# Designing a minibinder against the Microcin-D immunity protein

The target is the Microcin-D immunity protein from Gammaproteobacteria, or possibly one domain of it.

Target sequence: MSKKLIDFARNFIASNIDADEFADPYIAMWKAERNARQLTIDGPDVDEASSSLFCLADSYNPDVRREEYELDDNALRTGVKATLEKFNLLHNV

The site is a mostly helical surface that mixes aromatic, small polar and charged side chains, bordered by an acidic loop. The binder is an 85-residue helical protein that initially meets it with helices 3 and 5.

Starting design: MSKVEEAIEKLKANSLPEIAEYIDEIIDLAEETYPDSDVINFYYELFEKHAKRYRENRERFASPEQTNILLSLAFKILRAIEEAQ

Structure prediction before any mutation:
Amino acid sequence: MSKKLIDFARNFIASNIDADEFADPYIAMWKAERNARQLTIDGPDVDEASSSLFCLADSYNPDVRREEYELDDNALRTGVKATLEKFNLLHNV
Amino acid sequence: MSKVEEAIEKLKANSLPEIAEYIDEIIDLAEETYPDSDVINFYYELFEKHAKRYRENRERFASPEQTNILLSLAFKILRAIEEAQ
């Protein structure tokens, strides 16, 4: 159920949880939905959004030795917010 | 320098809007090097999915976030190929 993934991302950008509390659980939930073949149920835009959020979470690295393409907390939060805005998912409909 | 190392250096040297020019090169390297890695197949499928959307409609999907996602996936594929060698 991709609504669960989107709501979890909304909690992150609302600052209810930090990036360490967001990234690994999001990855696990997304992979569970992928393995259950449930990622496409809510349509192609929600599928694209949740996949984009996975890629961002998967690129998060709290270590200061992170690679150029990897994200710190602020970059992850910015990217997640922008992704939700792009797909009109920032707020409940 | 191996083909993989060259591709990594090209991605580091170029701006995000240019990732479209490297999509086919990355796909070719992944297919050429090893078809049986679960890790690379996973990232390859994600890369193809996002690359398809980007190629189909650059105006709708050519955002900094989407371009960075493609770049990130490209690095994950290339690093995994490098490790498998």

Every structure and every effect of a swap described here is computed rather than measured. Each candidate is built on the best design so far, called the working design, and compared with it.

## F42L + Y43F + L73I

Q: What does F42L + Y43F + L73I do?

A: It is predicted to impair binding greatly and is dropped. In binder helix 3, Leu42 still touches target Trp30, Arg34 and Phe54, but Phe43 lacks the hydroxyl that bonded to target Asp58. In helix 5, Ile73 still meets target Cys55. Binder His50 also loses its hydrogen bond to target Ser51, so weakened polar pairing may contribute.

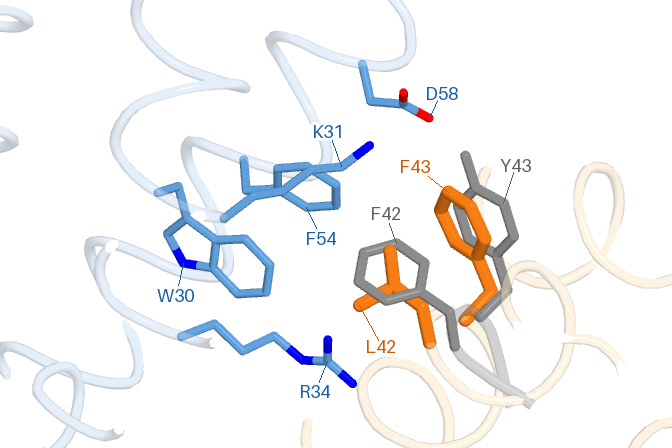
F42L and Y43F beside target Trp30, Arg34, Phe54 and Asp58, with old side chains gray, new ones orange and target residues blue. In every panel, a dashed line is a polar contact in that particular model; only those that persist from model to model count as bonds in the text.

## F42Y + E45A + E65I

Q: How does F42Y + E45A + E65I fare?

A: A much weaker binder is expected, so nothing changes. Binder Tyr42 keeps the old ring's contacts and adds target Lys31, while Ala45 gives up a faint contact with target Arg34. In helix 5, Ile65 touches target Gly79 instead of Ala82. These modest shifts do not explain so large a loss.

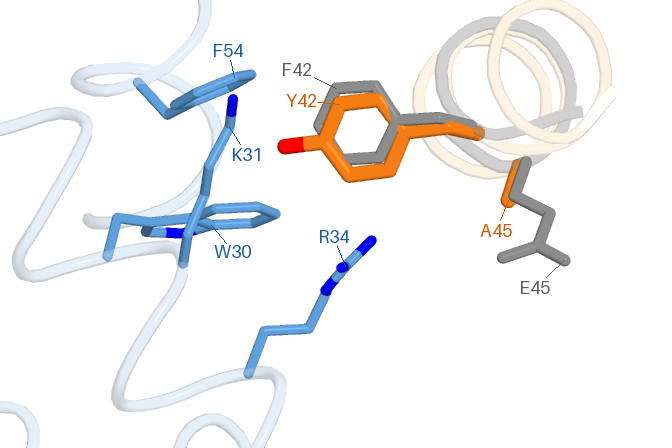
F42Y and E45A near target Trp30, Lys31, Arg34 and Phe54.

## R53L + F61Y

Q: What follows from R53L + F61Y?

A: The pair is predicted to be harmless, with no clear gain, and is not kept. Binder Leu53 in helix 3 rests against target Glu48 but cannot make arginine's salt bridge. In helix 4, Tyr61 turns a glancing contact into packing against target Glu48 and Lys86, and hydrogen-bonds to that glutamate. One polar link may offset the other.

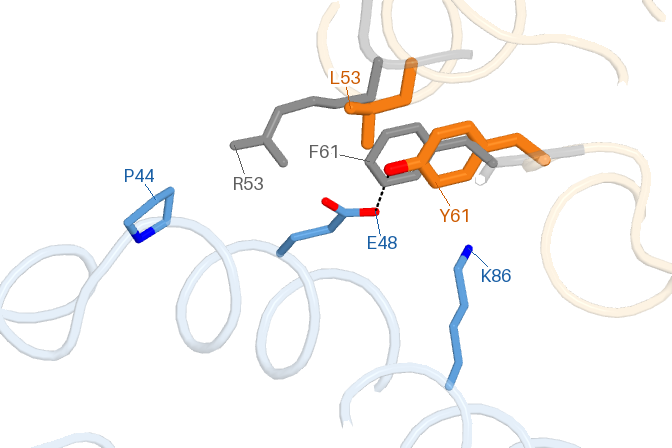
F61Y and R53L around target Glu48 and Lys86.

## H50Y + R53L

Q: What is the effect of H50Y + R53L?

A: It is predicted to improve binding and becomes the working design. Binder His50 in helix 3 hydrogen-bonded to target Glu48 and Ser51. The longer Tyr50 bonds to the backbone of target Glu48 and Ser52 and to the Ser52 side chain, plausibly a better anchor. Binder Leu53 again forfeits its salt bridge, but binder Arg60 now forms one with target Glu48.

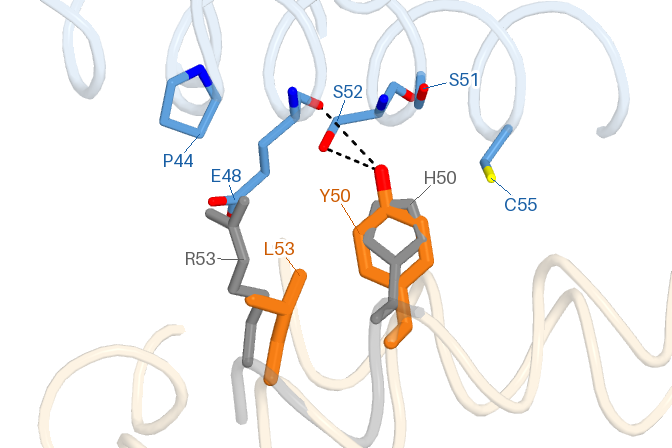
H50Y and R53L beside target Glu48, Ser51 and Ser52.

## F42H + S72K

Q: How does F42H + S72K compare?

A: It is predicted to be very harmful and is discarded. The binder adopts a different pose, with His42 against target Cys55, away from the Trp30, Arg34 and Phe54 patch. In helix 5, Ser72 only grazed the target, whereas Lys72 forms salt bridges with target Glu67 and Glu70. These apparently cannot make up for the lost arrangement.

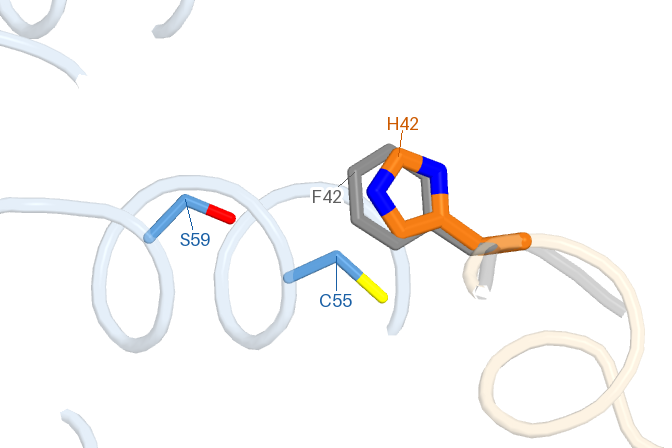
F42H near target Cys55 and Ser59, with the old binder laid onto the new pose.

## K49R + F61Y

Q: What does K49R + F61Y bring?

A: A stronger binder is expected, and both swaps carry forward. Binder Arg49 in helix 3 preserves lysine's salt bridge to target Asp47 and hydrogen bond to Ser51. Binder Phe61 had no stable contact, but Tyr61 bonds to target Glu48 and packs against it and Lys86. Neighbouring Arg60 trades its salt bridge for contact with that lysine. The new helix 4 contacts may explain the gain, though neither swap is isolated.

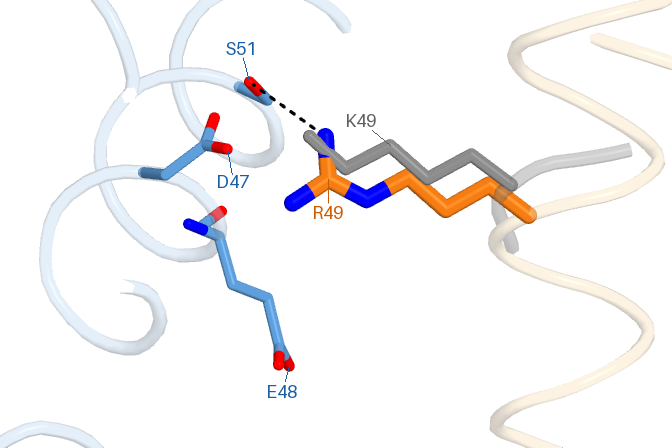
K49R beside target Asp47, Glu48 and Ser51.

## Y61F + E65L + F75Y

Q: What happens with Y61F + E65L + F75Y?

A: Binding is predicted to suffer, so the working design stays. Without the hydroxyl, binder Phe61 loses its hold on target Glu48 and Lys86, a likely cost. Binder Leu65 touches target Leu56 and Gly79 instead of Ala82, and Tyr75 in helix 5 lies against target Tyr69 as phenylalanine did.

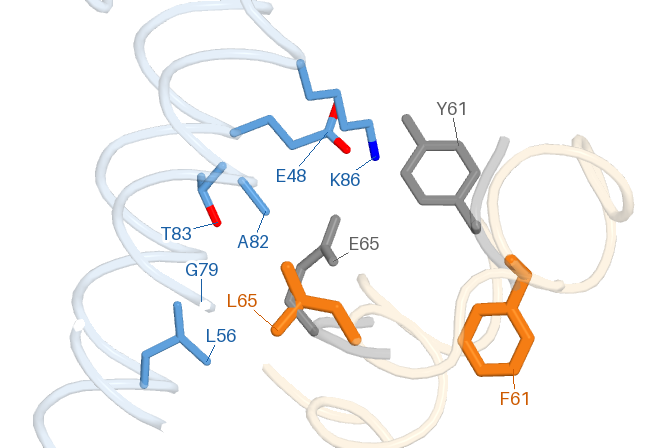
E65L and Y61F near target Glu48, Leu56, Gly79, Ala82 and Lys86.

## F42E + Q66E + F75Y

Q: What comes of F42E + Q66E + F75Y?

A: The combination is predicted to be harmful and is set aside. Binder Glu42 forms a salt bridge with target Arg34, but sheds the ring's packing on Trp30 and Phe54, while binder Glu45 loses its own bridge to that arginine. In helix 5, Glu66 pairs with target Lys86, and Tyr75 stays on target Tyr69. Exposed charge pairs seem a poor substitute for aromatic packing.

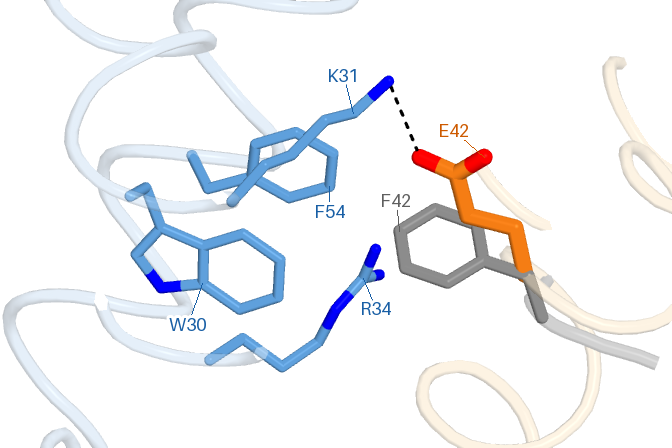
F42E beside target Trp30, Arg34 and Phe54.

## R49S + Y61N + E65F

Q: How does R49S + Y61N + E65F perform?

A: It is expected to be a far weaker binder and is dropped. The short binder Ser49 and Asn61 make no lasting contacts, removing links to target Asp47, Ser51, Glu48 and Lys86. Binder Arg60 also leaves that lysine. Binder Phe65 moves onto target Thr78 and Gly79, apparently too little compensation.

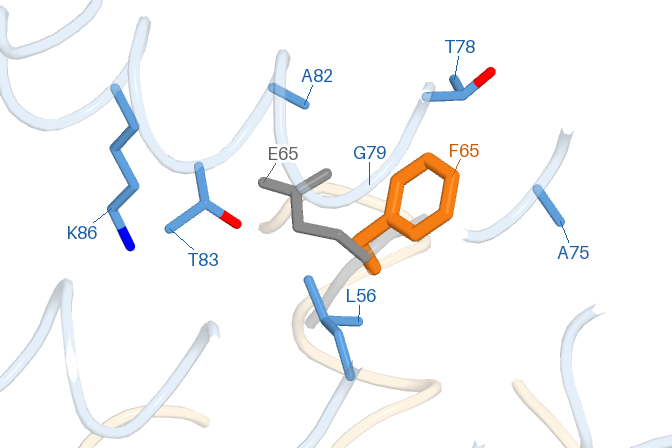
E65F near target Thr78, Gly79 and Ala82.

## Y43W + L53I + R60K

Q: What does Y43W + L53I + R60K do?

A: It is predicted to impair binding severely and is not kept. No reliable pose emerges, so the new contacts are unknown. Previously, binder Tyr43 bonded to target Asp58, Leu53 rested on target Glu48, and Arg60 engaged target Lys86. The swaps preserve broad chemical class but alter shape, which may matter here.

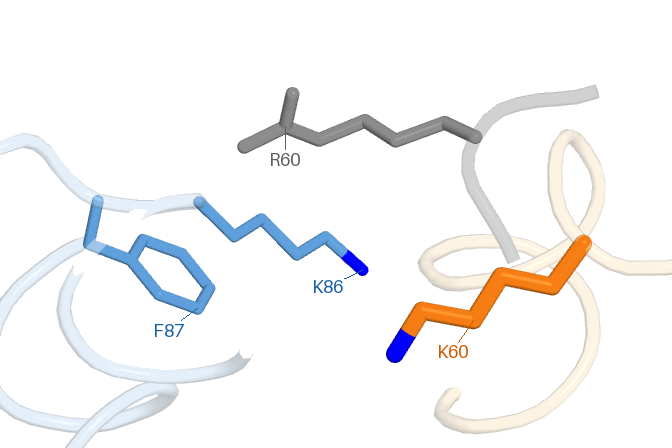
R60K near target Lys86 and Phe87, with the variant laid onto the earlier design's pose.

## Y43D + Y61K

Q: What is expected of Y43D + Y61K?

A: Predicted binding falls sharply, and the working design stands. The binder cannot be placed with confidence. Both of the replaced tyrosines hydrogen-bonded to target acids, Asp58 and Glu48. In the old pose, binder Asp43 would face a like charge, and Lys61 would replace a ring with a positive charge near target Lys86.

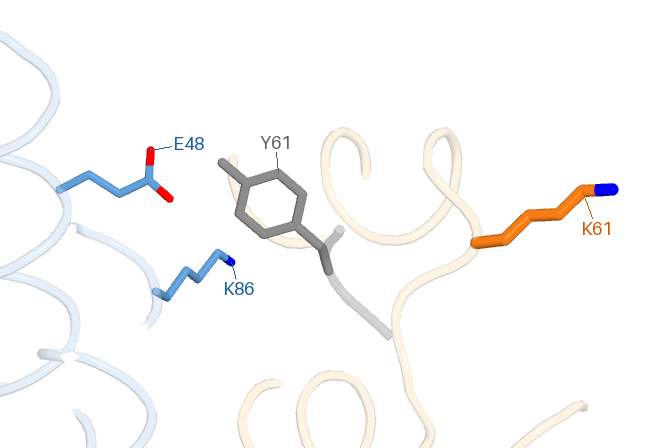
Y61K near target Glu48 and Lys86, with the variant laid onto the earlier design's pose.

## F42Q + L53F + F75H

Q: Where does F42Q + L53F + F75H lead?

A: A much weaker binder is expected, so it is discarded. Binder Gln42 hydrogen-bonds to target Arg34 but leaves Trp30 and Phe54. Binder Phe53 loses touch with target Glu48, and Arg60 with target Lys86, while His75 remains on target Tyr69. Lost packing at both ends of helix 3 is a plausible cause.

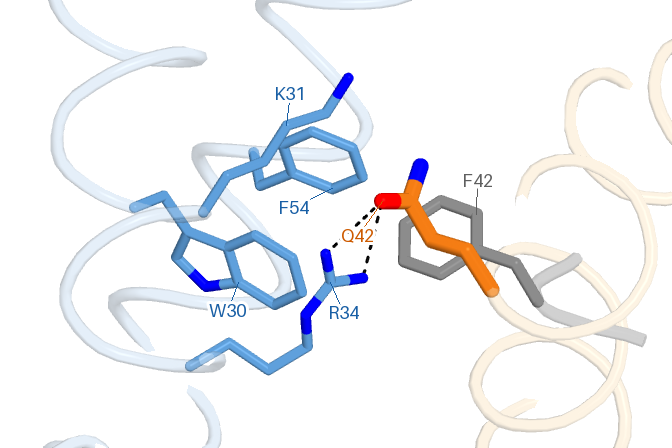
F42Q beside target Trp30, Arg34 and Phe54.

## T33N + N68Q + L71Y

Q: How does T33N + N68Q + L71Y fare?

A: It is predicted to be helpful and becomes the working design. In helix 5, binder Gln68 retains asparagine's hydrogen bond to the target Tyr69 backbone and its packing on target Leu71. Binder Tyr71 reaches target Tyr69, which leucine did not, and binder Ser72 gains a bond to that residue's backbone. With Asn33 in helix 2 making no steady contact, a fuller grip on the target's loop may be responsible.

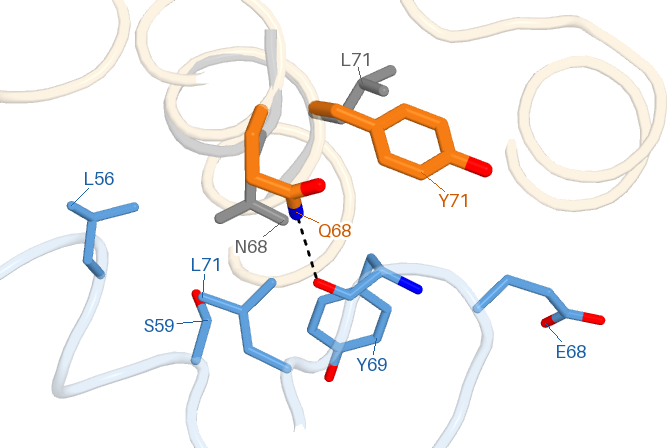
N68Q and L71Y beside target Tyr69 and Leu71.

## Y50F + K52N + Y61N

Q: What results from Y50F + K52N + Y61N?

A: It is predicted to be very harmful and is dropped. No dependable pose is found. Binder Phe50 lacks the hydroxyl that bonded to target Glu48 and Ser52, and Asn61 lacks the ring and reach of tyrosine. Binder Lys52 in helix 3 had no stable contact, so the missing tyrosines are the likelier explanation.

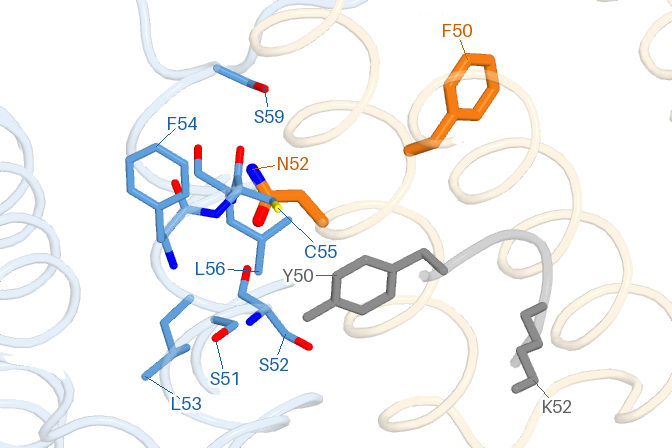
Y50F and K52N near target Ser51, Ser52 and Cys55, with the variant laid onto the earlier design's pose.

## A7L + P17S + A62S

Q: What does A7L + P17S + A62S do?

A: Binding is predicted to improve, and all three swaps carry forward. They sit in binder helix 1, a loop and helix 4, respectively, and none steadily touches the target before or after. The contacts do not explain the gain; an effect on the binder's own fold is possible.

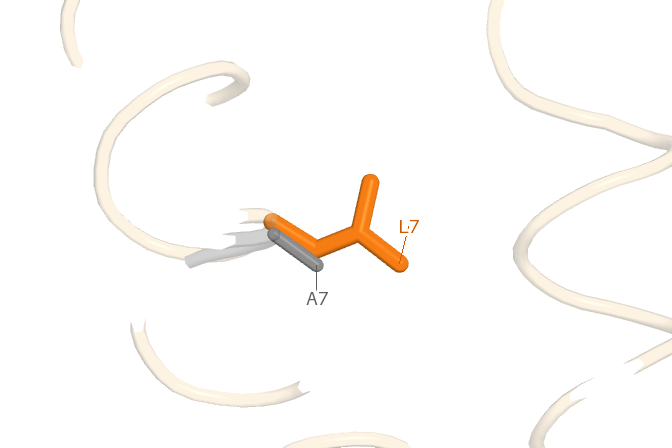
A7L, with no target residue close enough to be drawn.

## N14T + L16P + E65T

Q: How does N14T + L16P + E65T compare?

A: It is expected to be a stronger binder and becomes the working design. Binder Thr65 packs against target Leu56 and Gly79 instead of Ala82, and binder Arg60 gains a hydrogen bond to the target Lys86 backbone. Leucine at 65 made the same contacts in a losing candidate, so these alone may not explain the gain. Binder loop residues Thr14 and Pro16 stay off the interface but could help indirectly.

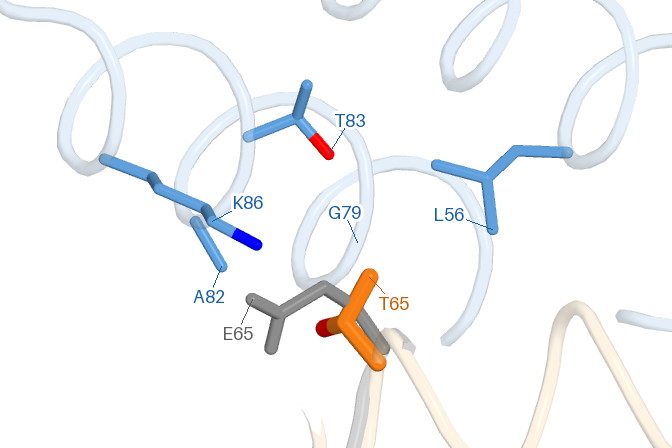
E65T near target Leu56, Gly79 and Ala82.

## Y50H + Y61F

Q: What is the effect of Y50H + Y61F?

A: It is predicted to impair binding and is not kept. Binder His50 bonds to target Glu48 and Ser51, giving up tyrosine's bonds to the backbone and to Ser52. Binder Phe61 packs against target Glu48, Lys86 and Phe87 but cannot hydrogen-bond. Binder Arg49 and Arg60 gain salt bridges to target Glu48 and Asp45, respectively, yet these seem not to replace the two hydroxyls.

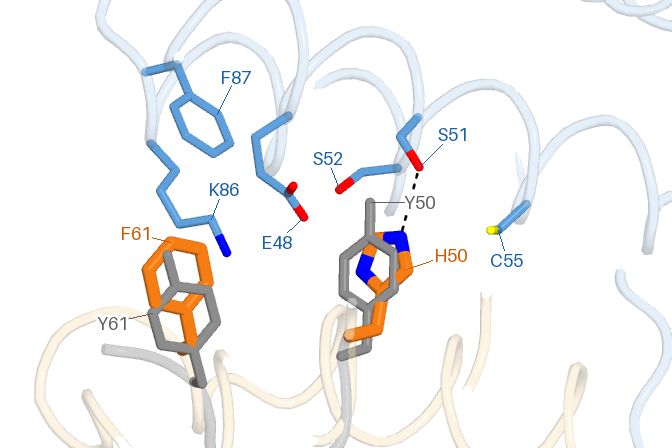
Y50H and Y61F among target Glu48, Ser51, Ser52, Lys86 and Phe87.

## K12M + R60N + R79K

Q: What follows from K12M + R60N + R79K?

A: It is predicted to be harmless but no better, so the working design stays. In binder helix 1, Met12 loses lysine's packing on target Glu68, and in helix 5, Lys79 loses arginine's salt bridge to target Glu67. Binder Asn60 keeps a hydrogen bond from its backbone to target Lys86, shedding the other contacts along with a like-charge pairing. These peripheral contacts appear dispensable, or the changes cancel.

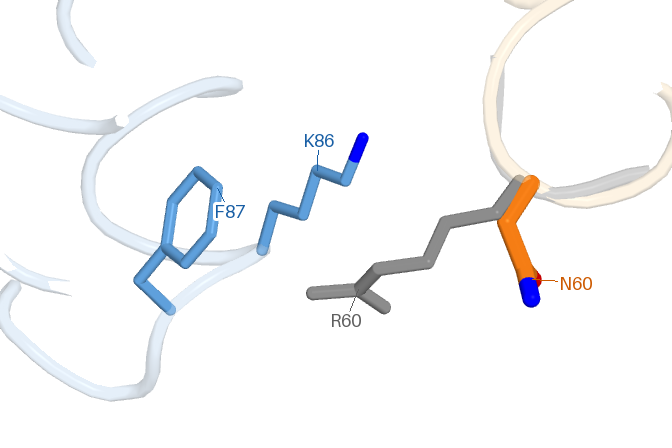
R60N beside target Lys86 and Phe87.

## The best design and what this target wants

The best design combines H50Y + R53L, K49R + F61Y, T33N + N68Q + L71Y, A7L + P17S + A62S and N14T + L16P + E65T. Its modelled interface is confident, and it is predicted to bind far better than the starting design.

Final design: MSKVEELIEKLKATSPSEIAEYIDEIIDLAEENYPDSDVINFYYELFERYAKLYRENRERYSSPTQTQILYSLAFKILRAIEEAQ

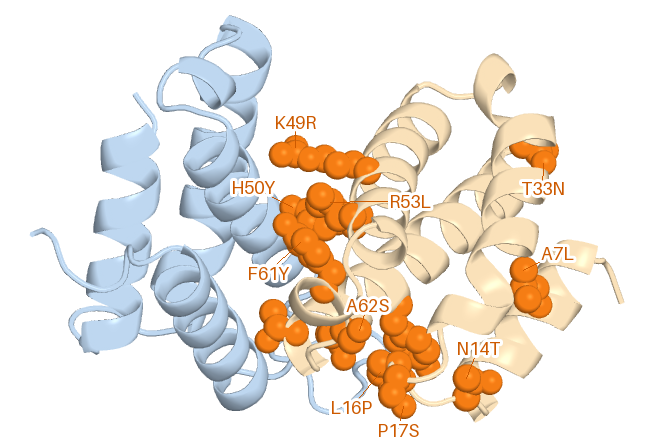
The whole final complex, with the target pale blue, the binder pale orange and side chains that differ from the start as orange spheres.

Because swaps always came in groups, preferences at single positions are inferences. In binder helices 3 and 4, the predictions favor Phe42 against target Trp30, Arg34 and Phe54, and a long positive side chain at 49 for target Asp47. They also favor three hydrogen-bonding tyrosines: Tyr43 for target Asp58, Tyr50 for target Ser52 and the nearby backbone, and Tyr61 for target Glu48.

In helix 5, they favor a small threonine at 65, with Gln68, Tyr71, Ser72 and Phe75 gathered around target Tyr69. Binder Ile69 and Leu73 supply hydrophobic packing on target Cys55, and Lys76 pairs with target Asp58, although positions 69 and 76 are never varied.

The predictions argue against replacing Phe42, removing the tyrosine hydroxyls at 43, 50 or 61, or putting larger hydrophobic residues at 65. Extra salt bridges do not appear to repay lost ring packing or hydrogen bonds.